# Shaping a minibinder against LptC

The target is LptC, the periplasmic protein of the lipopolysaccharide export ABC transporter, from a Paludibacteraceae bacterium; the sequence may cover just one domain. The site is an exposed strand edge with a hydrophobic patch beside it. Every structure and binding verdict here comes from computation, not experiment.

Target sequence: MNLTRLNYRHAAATLGVAAVCVFASCSDGNQTVDSVTDRAKTPSLRALDVHTVISDSGVTRYRMNAGEWLVYDKAEEPYWDFPKGIHLEKFTPQLDIDAELRSKYAIYYDRKKFWELHDSVHAKNLNGEQFECKSLFWDETQELVFSDDTITIKQANKTIVGKGFKSNQSLTKYEIRNVMGVFPVSE

Starting minibinder, 63 residues: MSKIIINVNGKKIELKPKDEYADDGYLYEAEFDTPKGRVKLEFYIRDIFDLYLALEVIRRAFE

Computed backbone of the complex, before any changes:
Amino acid sequence: MNLTRLNYRHAAATLGVAAVCVFASCSDGNQTVDSVTDRAKTPSLRALDVHTVISDSGVTRYRMNAGEWLVYDKAEEPYWDFPKGIHLEKFTPQLDIDAELRSKYAIYYDRKKFWELHDSVHAKNLNGEQFECKSLFWDETQELVFSDDTITIKQANKTIVGKGFKSNQSLTKYEIRNVMGVFPVSE
Amino acid sequence: MSKIIINVNGKKIELKPKDEYADDGYLYEAEFDTPKGRVKLEFYIRDIFDLYLALEVIRRAFE
């Protein structure tokens, strides 16, 4: 209970409850001159322990969990940086989780809707298949997940190692460009 | 519940959580100096969209 009491949010502009108390005090902005280069290299927003949902046009697309989220919206190509890695849970339109992705590092280009996942990338589909690689890319606009690196795919009864990977967003229909080995699981 | 820092014109502005929340979000407070005077703002943050709006509101406070 309770935020609705505080959210007489019609008192200020936009969605946030804003009460602007402006006093005529001399604010000494003793800052060095901001340059385009300095703004491009300084994040506009830094958040820790992020647990949120990502929605597009009011439709929830995925859940995002990150230890640190940096927003560089003044960069020439704006992006989000995740120096402590990312965990993404993709939803079907029925809001069931149909894929998970995680890595120790990630970048998201928010204009392009394009993820780069790097360093110990792990993914899982609803069939329990597991995907491991050094780098994985997710193009939300093309609805495509791909990698040019070596990928290991662990299935219930075998492990496939290959180079080059292309998949739908649920990781249920995929191609491997060059299969390097197929290894049965001992039972 | 995240620690949130917004950087505008080389200044770091922390959004401080208040001890009031609902199931879908939390109330945050920011208080900082601008060339036009001291400003105090409150934001209800439910998702990333609300964070972007907080960023833009704070930017406008320096304009």

The binder's first strand pairs with the target's Ser44 to Leu48, while its helix lies over the target's Trp69, Val71 and Trp80. Each step makes replacements in the parent, the best design so far, and is compared with it.

## The helix and the first strand

What affinity change is expected from L51V and V57T, given that the helix's Leu51 rests on target Trp69 and its Val57 has no steady contact?

An increase, so both are kept. Val51 touches target Leu45 as well as Trp69, while Thr57 stays unengaged. The binder shifts, bringing its Ile4 onto Leu45 and costing its Tyr52 a hydrogen bond to target Asp110. The shorter valine may seat the helix better, though the replacements are not tested apart.

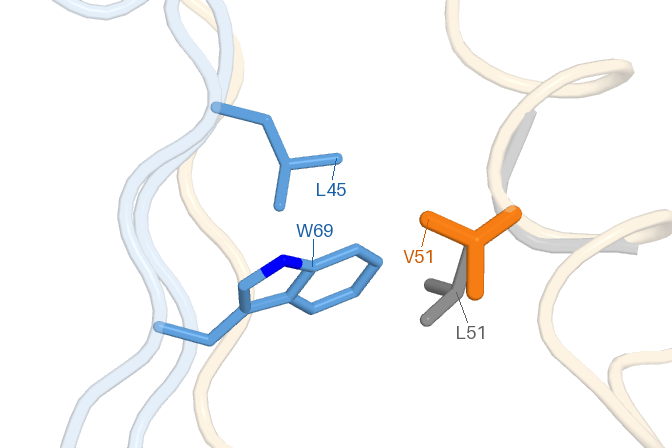
L51V beside target Leu45 and Trp69, with the old side chain gray, the new one orange and target residues blue. Dashes in these pictures mark polar contacts in a single prediction; only those that persist from model to model count as bonds in the text.

Binder Ser2 hydrogen-bonds to the backbone of target Leu48, and Glu56 lies near the like-charged target Asp73. Would S2A with E56L be worth adopting?

No, predicted binding declines sharply. Ala2 only grazes target Leu48 and Asp49, and Leu56 finds no partner. Binder Ile4 leaves target Leu45, and Tyr52 leaves target Trp80. These losses seem to outweigh any relief from charge repulsion.

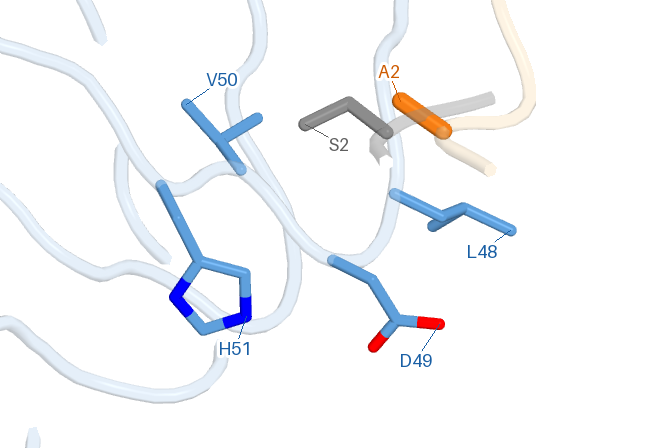
S2A near target Leu48, Asp49, Val50 and His51.

Would N7H with L41Y beat the parent, whose Asn7 pairs with and packs against target Ser44 and bonds to the Pro43 backbone, while its Leu41 makes no lasting contact?

Probably not; the variant is predicted to fall short. His7 holds Ser44 but drops the Pro43 bond, Tyr41 engages nothing, and binder Ser2 loses its bond to target Leu48. Weaker anchoring at both ends of the strand is a plausible cause.

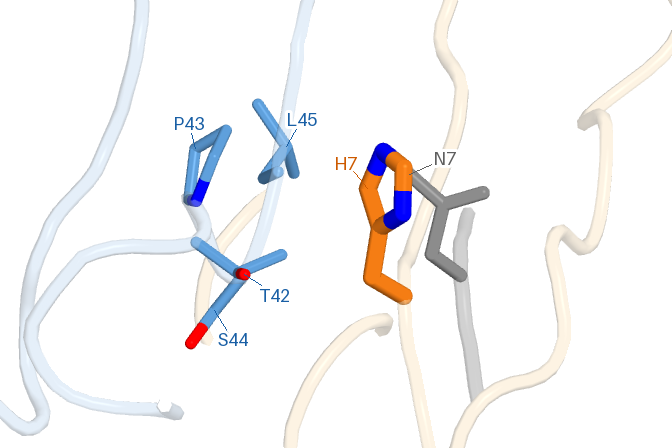
N7H beside target Thr42, Pro43, Ser44 and Leu45.

## The aromatic patch and the amino terminus

Binder Tyr52 packs against target Trp80 and hydrogen-bonds to it. How should Y52L alter affinity?

The prediction is a rise, owed to this replacement alone, and Leu52 carries forward. It lies on target Trp69 and Val71. As the binder settles, its Ile48 reaches target Met64 and its Phe49 reaches target Ile54, though Ile4 slips off Leu45. A flexible aliphatic side chain probably fits here better than a rigid ring, even at the price of a hydrogen bond.

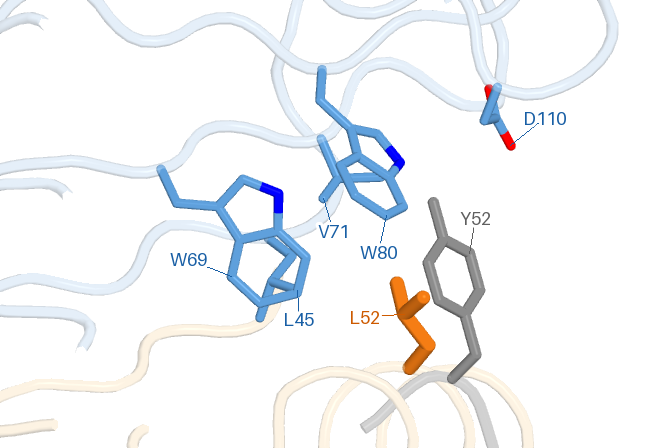
Y52L among target Leu45, Trp69, Val71, Trp80 and Asp110.

Binder Ser2 now bonds to target Leu48 and Asp49. Binder Arg59 hydrogen-bonds to target Ser44 and forms a salt bridge with Asp73, close to the positive Lys74. Are S2F and R59Q worth having?

Yes, modelled binding improves, and both enter the parent. Phe2 spreads across target Ala47, Val50 and Thr52, and neutral Gln59 hydrogen-bonds to Asp73. Binder Ile4 returns to target Leu45, and Asp47 and Ile48 engage target Val53, although Met1 leaves target Val50 and Ile48 leaves Thr52. Burial of the ring and removal of the repulsion from Lys74 may both contribute.

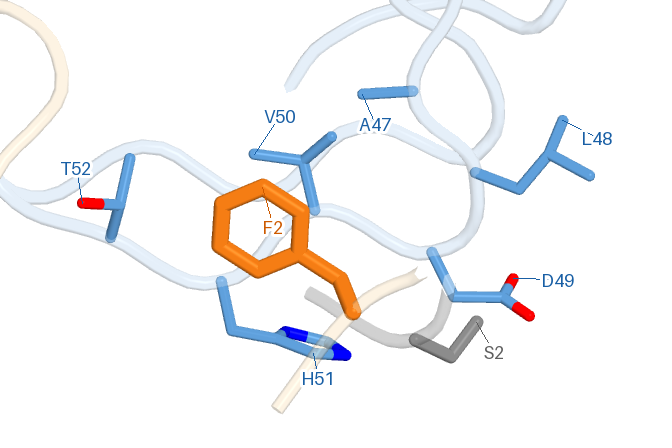
S2F near target Ala47, Val50 and Thr52, with the old binder laid onto the new pose.

If the binder had F2V and E42L, replacing that ring on target Ala47, Val50 and Thr52 and a glutamate that brushes target Ala12, would it outdo the parent?

It is predicted to fall far short. The binder docks differently, with Val2 pairing with target Leu48 and touching Asp49, and Leu42 making no steady contact. Valine may be too small to cover the surface the ring occupied.

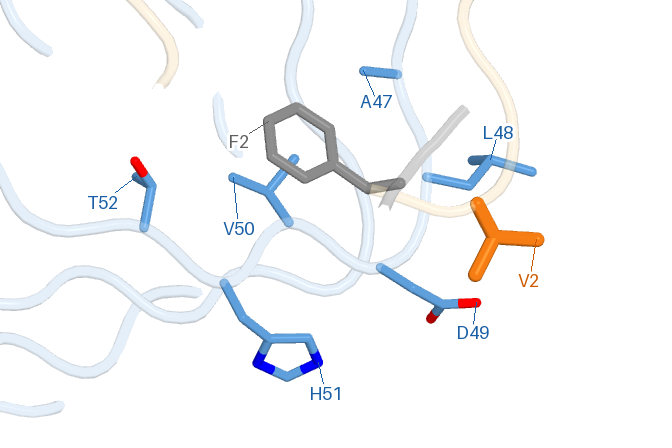
F2V beside the target stretch from Ala47 to Thr52.

## The periphery and the head of the helix

What is expected of L15F with E42D, where binder Leu15 has no steady contact and Glu42 only skims target Ala12?

A large drop in predicted affinity. Neither new residue engages the target, yet binder Ile4 and Asn7 lose their packing on target Leu45 and Ser44. The replaced residues' contacts do not explain this; a disturbance of the binder's own fold is one possibility.

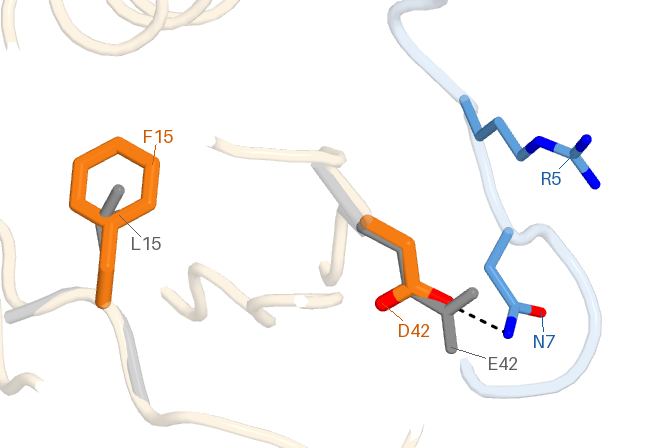
E42D and L15F with target Arg5 and Asn7, the old binder laid onto the new pose.

Binder Lys12 sits clear of the target, while Ile48 pairs with the backbone of target Val53 and packs on Ile54, Met64, Trp69 and Trp80. Would K12E and I48A pay off?

Yes, computed binding improves, and both stay. Glu12 touches nothing. Ala48 gives up the packing, and binder Phe49 leaves Ile54, but the Val53 pairing survives and Ala48's backbone gains a hydrogen bond to target Thr52. A small side chain may let the main chain approach more closely, though the charge reversal could also matter.

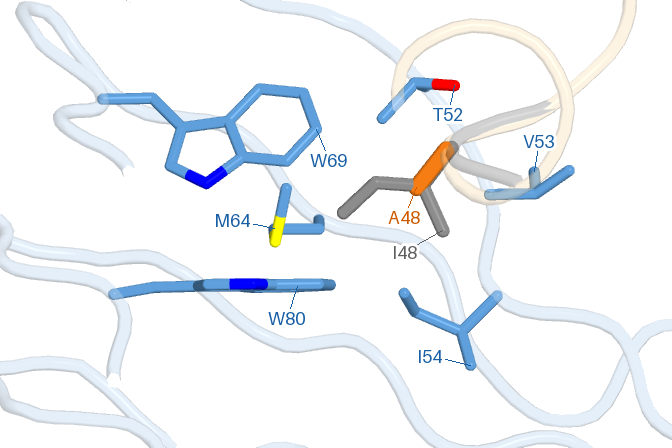
I48A among target Thr52, Val53, Ile54, Met64, Trp69 and Trp80.

Could D23N with Y26E, replacing binder loop and strand residues that have no stable target contact, bind better than the parent?

Probably not; the model puts it behind. The new residues stay off the target too, so the contacts offer no explanation.

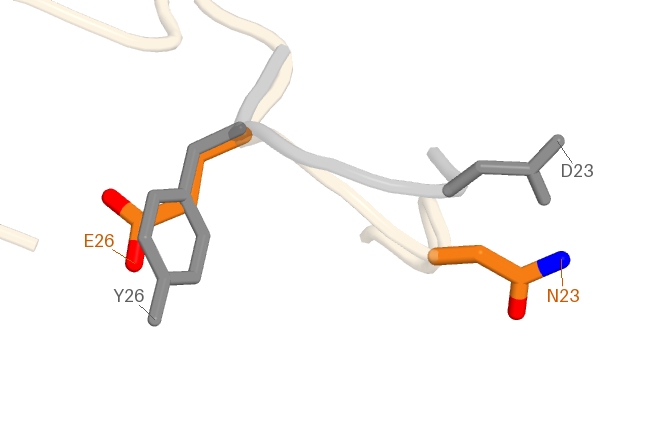
D23N and Y26E, with no target residue near enough to draw.

## The paired strand and the helix face

Binder Lys3 and Asn7 pair with and pack against target Leu48 and Ser44, respectively. What should K3R and N7T do to affinity?

Nothing to speak of is predicted, and the parent stands. Arg3 does what lysine did, and Thr7 keeps the pairing without the packing. Main-chain hydrogen bonds probably do much of the work at these positions.

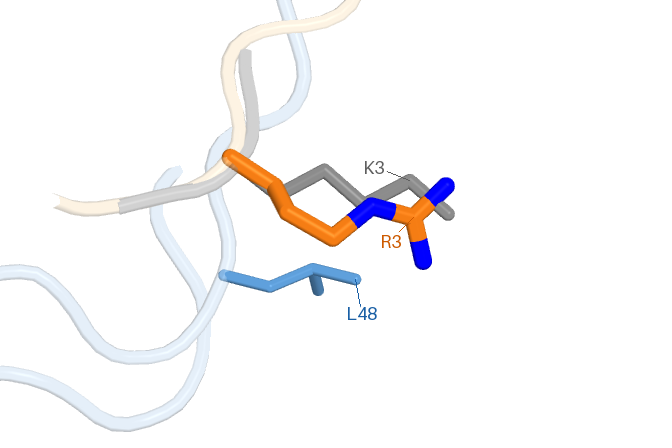
K3R beside target Leu48.

Would V51Y and L52Y be worth keeping in place of the binder's valine on target Leu45 and Trp69 and its leucine on Val71 and Trp80?

No, predicted binding falls steeply. Tyr51 retains only Trp69, and Tyr52 lies on Val71 and Asp73. Binder Asp47 gains target Ser55 and Ala48 gains Trp80, but Ala48 loses its bond to target Thr52 and Lys3 its packing on Leu48. The bulky rings likely push the helix out of place.

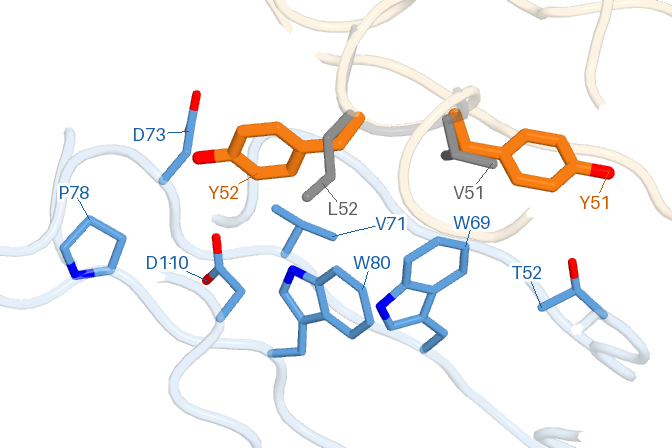
V51Y and L52Y near target Trp69, Val71, Asp73 and Trp80, with the old binder laid onto the new pose.

Would a variant with F2L and I5V surpass the parent, where Phe2 covers target Ala47, Val50 and Thr52 and Ile5 pairs with target Arg46?

No, it is expected to trail badly. Val5 preserves the pairing, but Leu2 reaches only Val50. As with valine at position 2, reduced coverage is the likely problem, although neither replacement is tested alone.

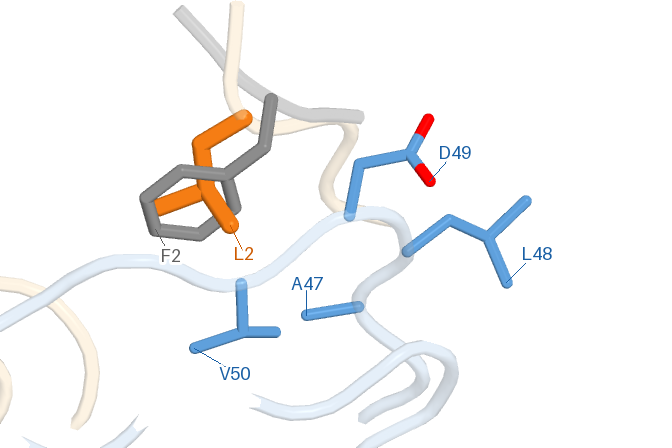
F2L near target Ala47, Leu48, Asp49 and Val50, with the old binder laid onto the new pose.

Binder Ile4 rests on target Leu45, and Leu52 on target Val71 and Trp80. What change follows from I4E with L52F?

A large predicted decrease. No reliable binding arrangement emerges, so new contacts cannot be read. A charge against Leu45 and another ring at position 52 are both plausible liabilities.

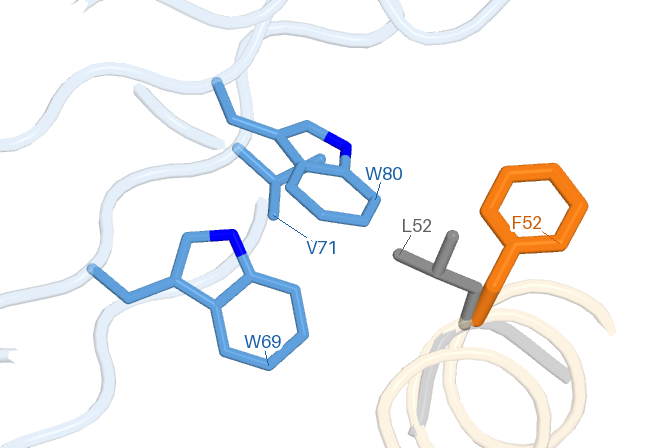
L52F near target Trp69, Val71 and Trp80, with the variant laid onto the earlier design's pose.

## The loops and the strand edge

Is there anything to gain from N9Q and A22P, in binder loops where Asn9 just brushes target Arg39 and Ala22 has no contact?

Not especially; predicted binding barely changes, and neither is kept. Neither new residue holds the target, which suggests these positions contribute little.

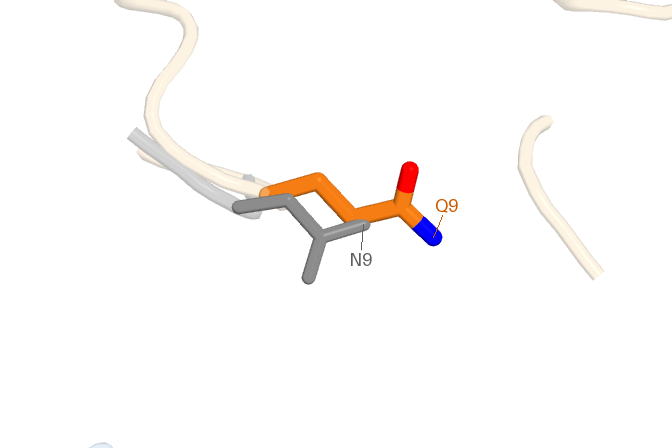
N9Q, with the old binder laid onto the new pose and no target residue near enough to draw.

Binder Ile6 packs on target Leu45, and Asn7 pairs with and packs on target Ser44. Would I6M with N7H come out ahead?

Probably not; it is modelled as weaker. Met6 still touches Leu45, and His7 keeps the pairing, packs on target Thr42 instead of Ser44 and bonds to the Pro43 backbone. However, binder Ile4 and Leu55 both leave Leu45, and that loosened cluster may outweigh the gains.

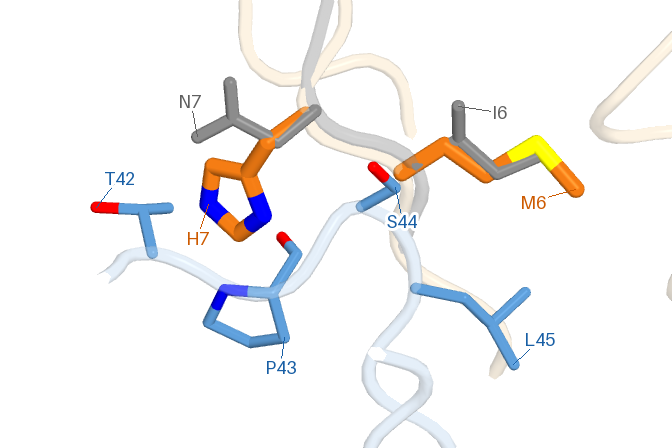
N7H and I6M beside target Thr42 to Leu45, with the old binder laid onto the new pose.

What is expected from A22P alone, at a binder loop alanine that stays clear of the target?

No appreciable change in predicted affinity, so the parent remains. Pro22 is also unengaged. A shift brings binder Phe49 onto target Ile54 and Trp80, to no evident benefit.

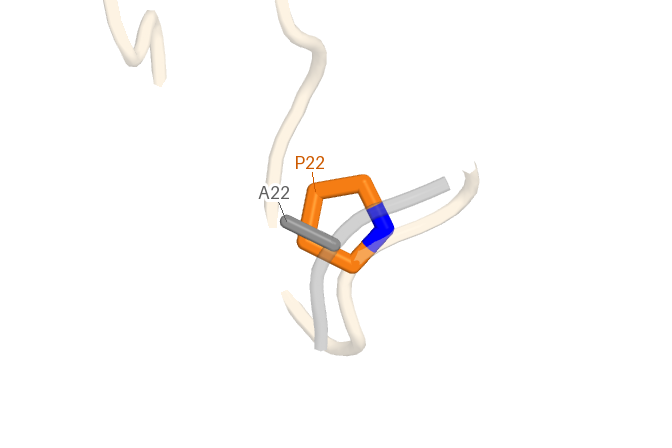
A22P, with the old binder laid onto the new pose and no target residue close enough to show.

Should I6D and Q59I be adopted, given that binder Ile6 packs on target Leu45 and Gln59 hydrogen-bonds to target Asp73?

No, computed binding declines greatly. Asp6 loses Leu45, and Ile59 only grazes Ser44 and Leu45. Binder Asn7 comes away from target Ser44 and Phe2 from Ala47, despite new packing by Ile5, Asp47 and Phe49. Aspartate probably suits the hydrophobic strand contact poorly, and isoleucine's side chain cannot bond to Asp73.

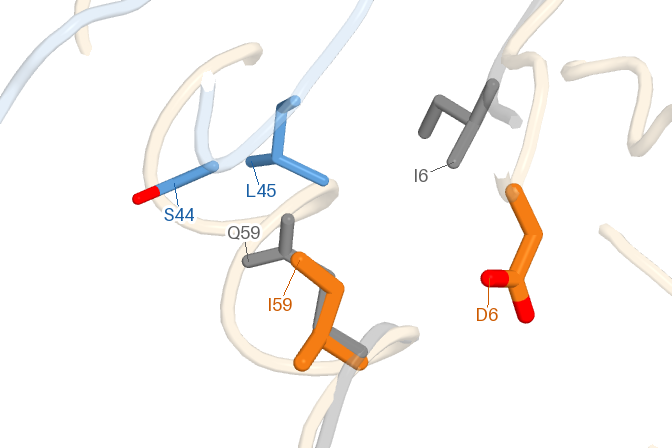
Q59I and I6D near target Ser44 and Leu45, with the old binder laid onto the new pose.

## What LptC wants from a binder

The best design carries S2F, K12E, I48A, L51V, Y52L, V57T and R59Q. It is predicted to bind far better than the start, with a confidently modelled interface.

Final sequence: MFKIIINVNGKEIELKPKDEYADDGYLYEAEFDTPKGRVKLEFYIRDAFDVLLALETIQRAFE

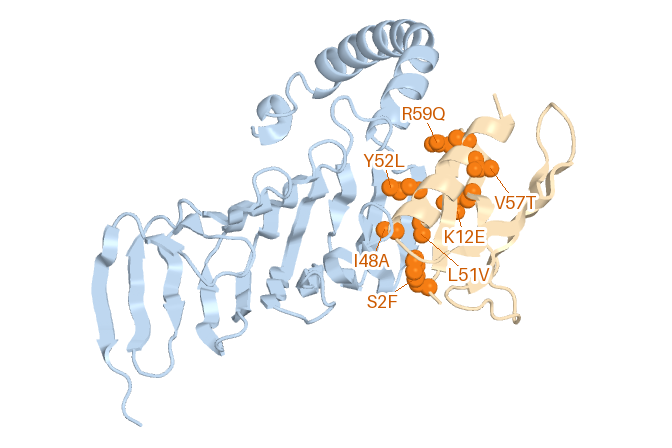
The whole final complex, with the target pale blue, the binder pale orange and side chains that differ from the start as orange spheres.

The predictions favor a strand whose positions 3, 5 and 7 pair with target Leu48, Arg46 and Ser44. They also favor hydrophobic binder residues around target Leu45, here Ile4, Ile6, Val51 and Leu55, and a broad ring at position 2 over target Ala47, Val50 and Thr52.

On the helix, they favor modest side chains: alanine at 48, with its backbone bonded to target Thr52 and Val53, valine at 51 against target Trp69, and leucine at 52 against target Val71 and Trp80. Neutral, polar glutamine at 59 suits target Asp73.

They argue against rings at binder positions 51 and 52, acids at 4 and 6, histidine at 7, isoleucine at 59 and smaller substitutes for Phe2. Most of this evidence comes from paired replacements, so the isolated preference for leucine over tyrosine at 52 is the firmest. Even positions away from the target deserve care, since changing them can lower predicted binding.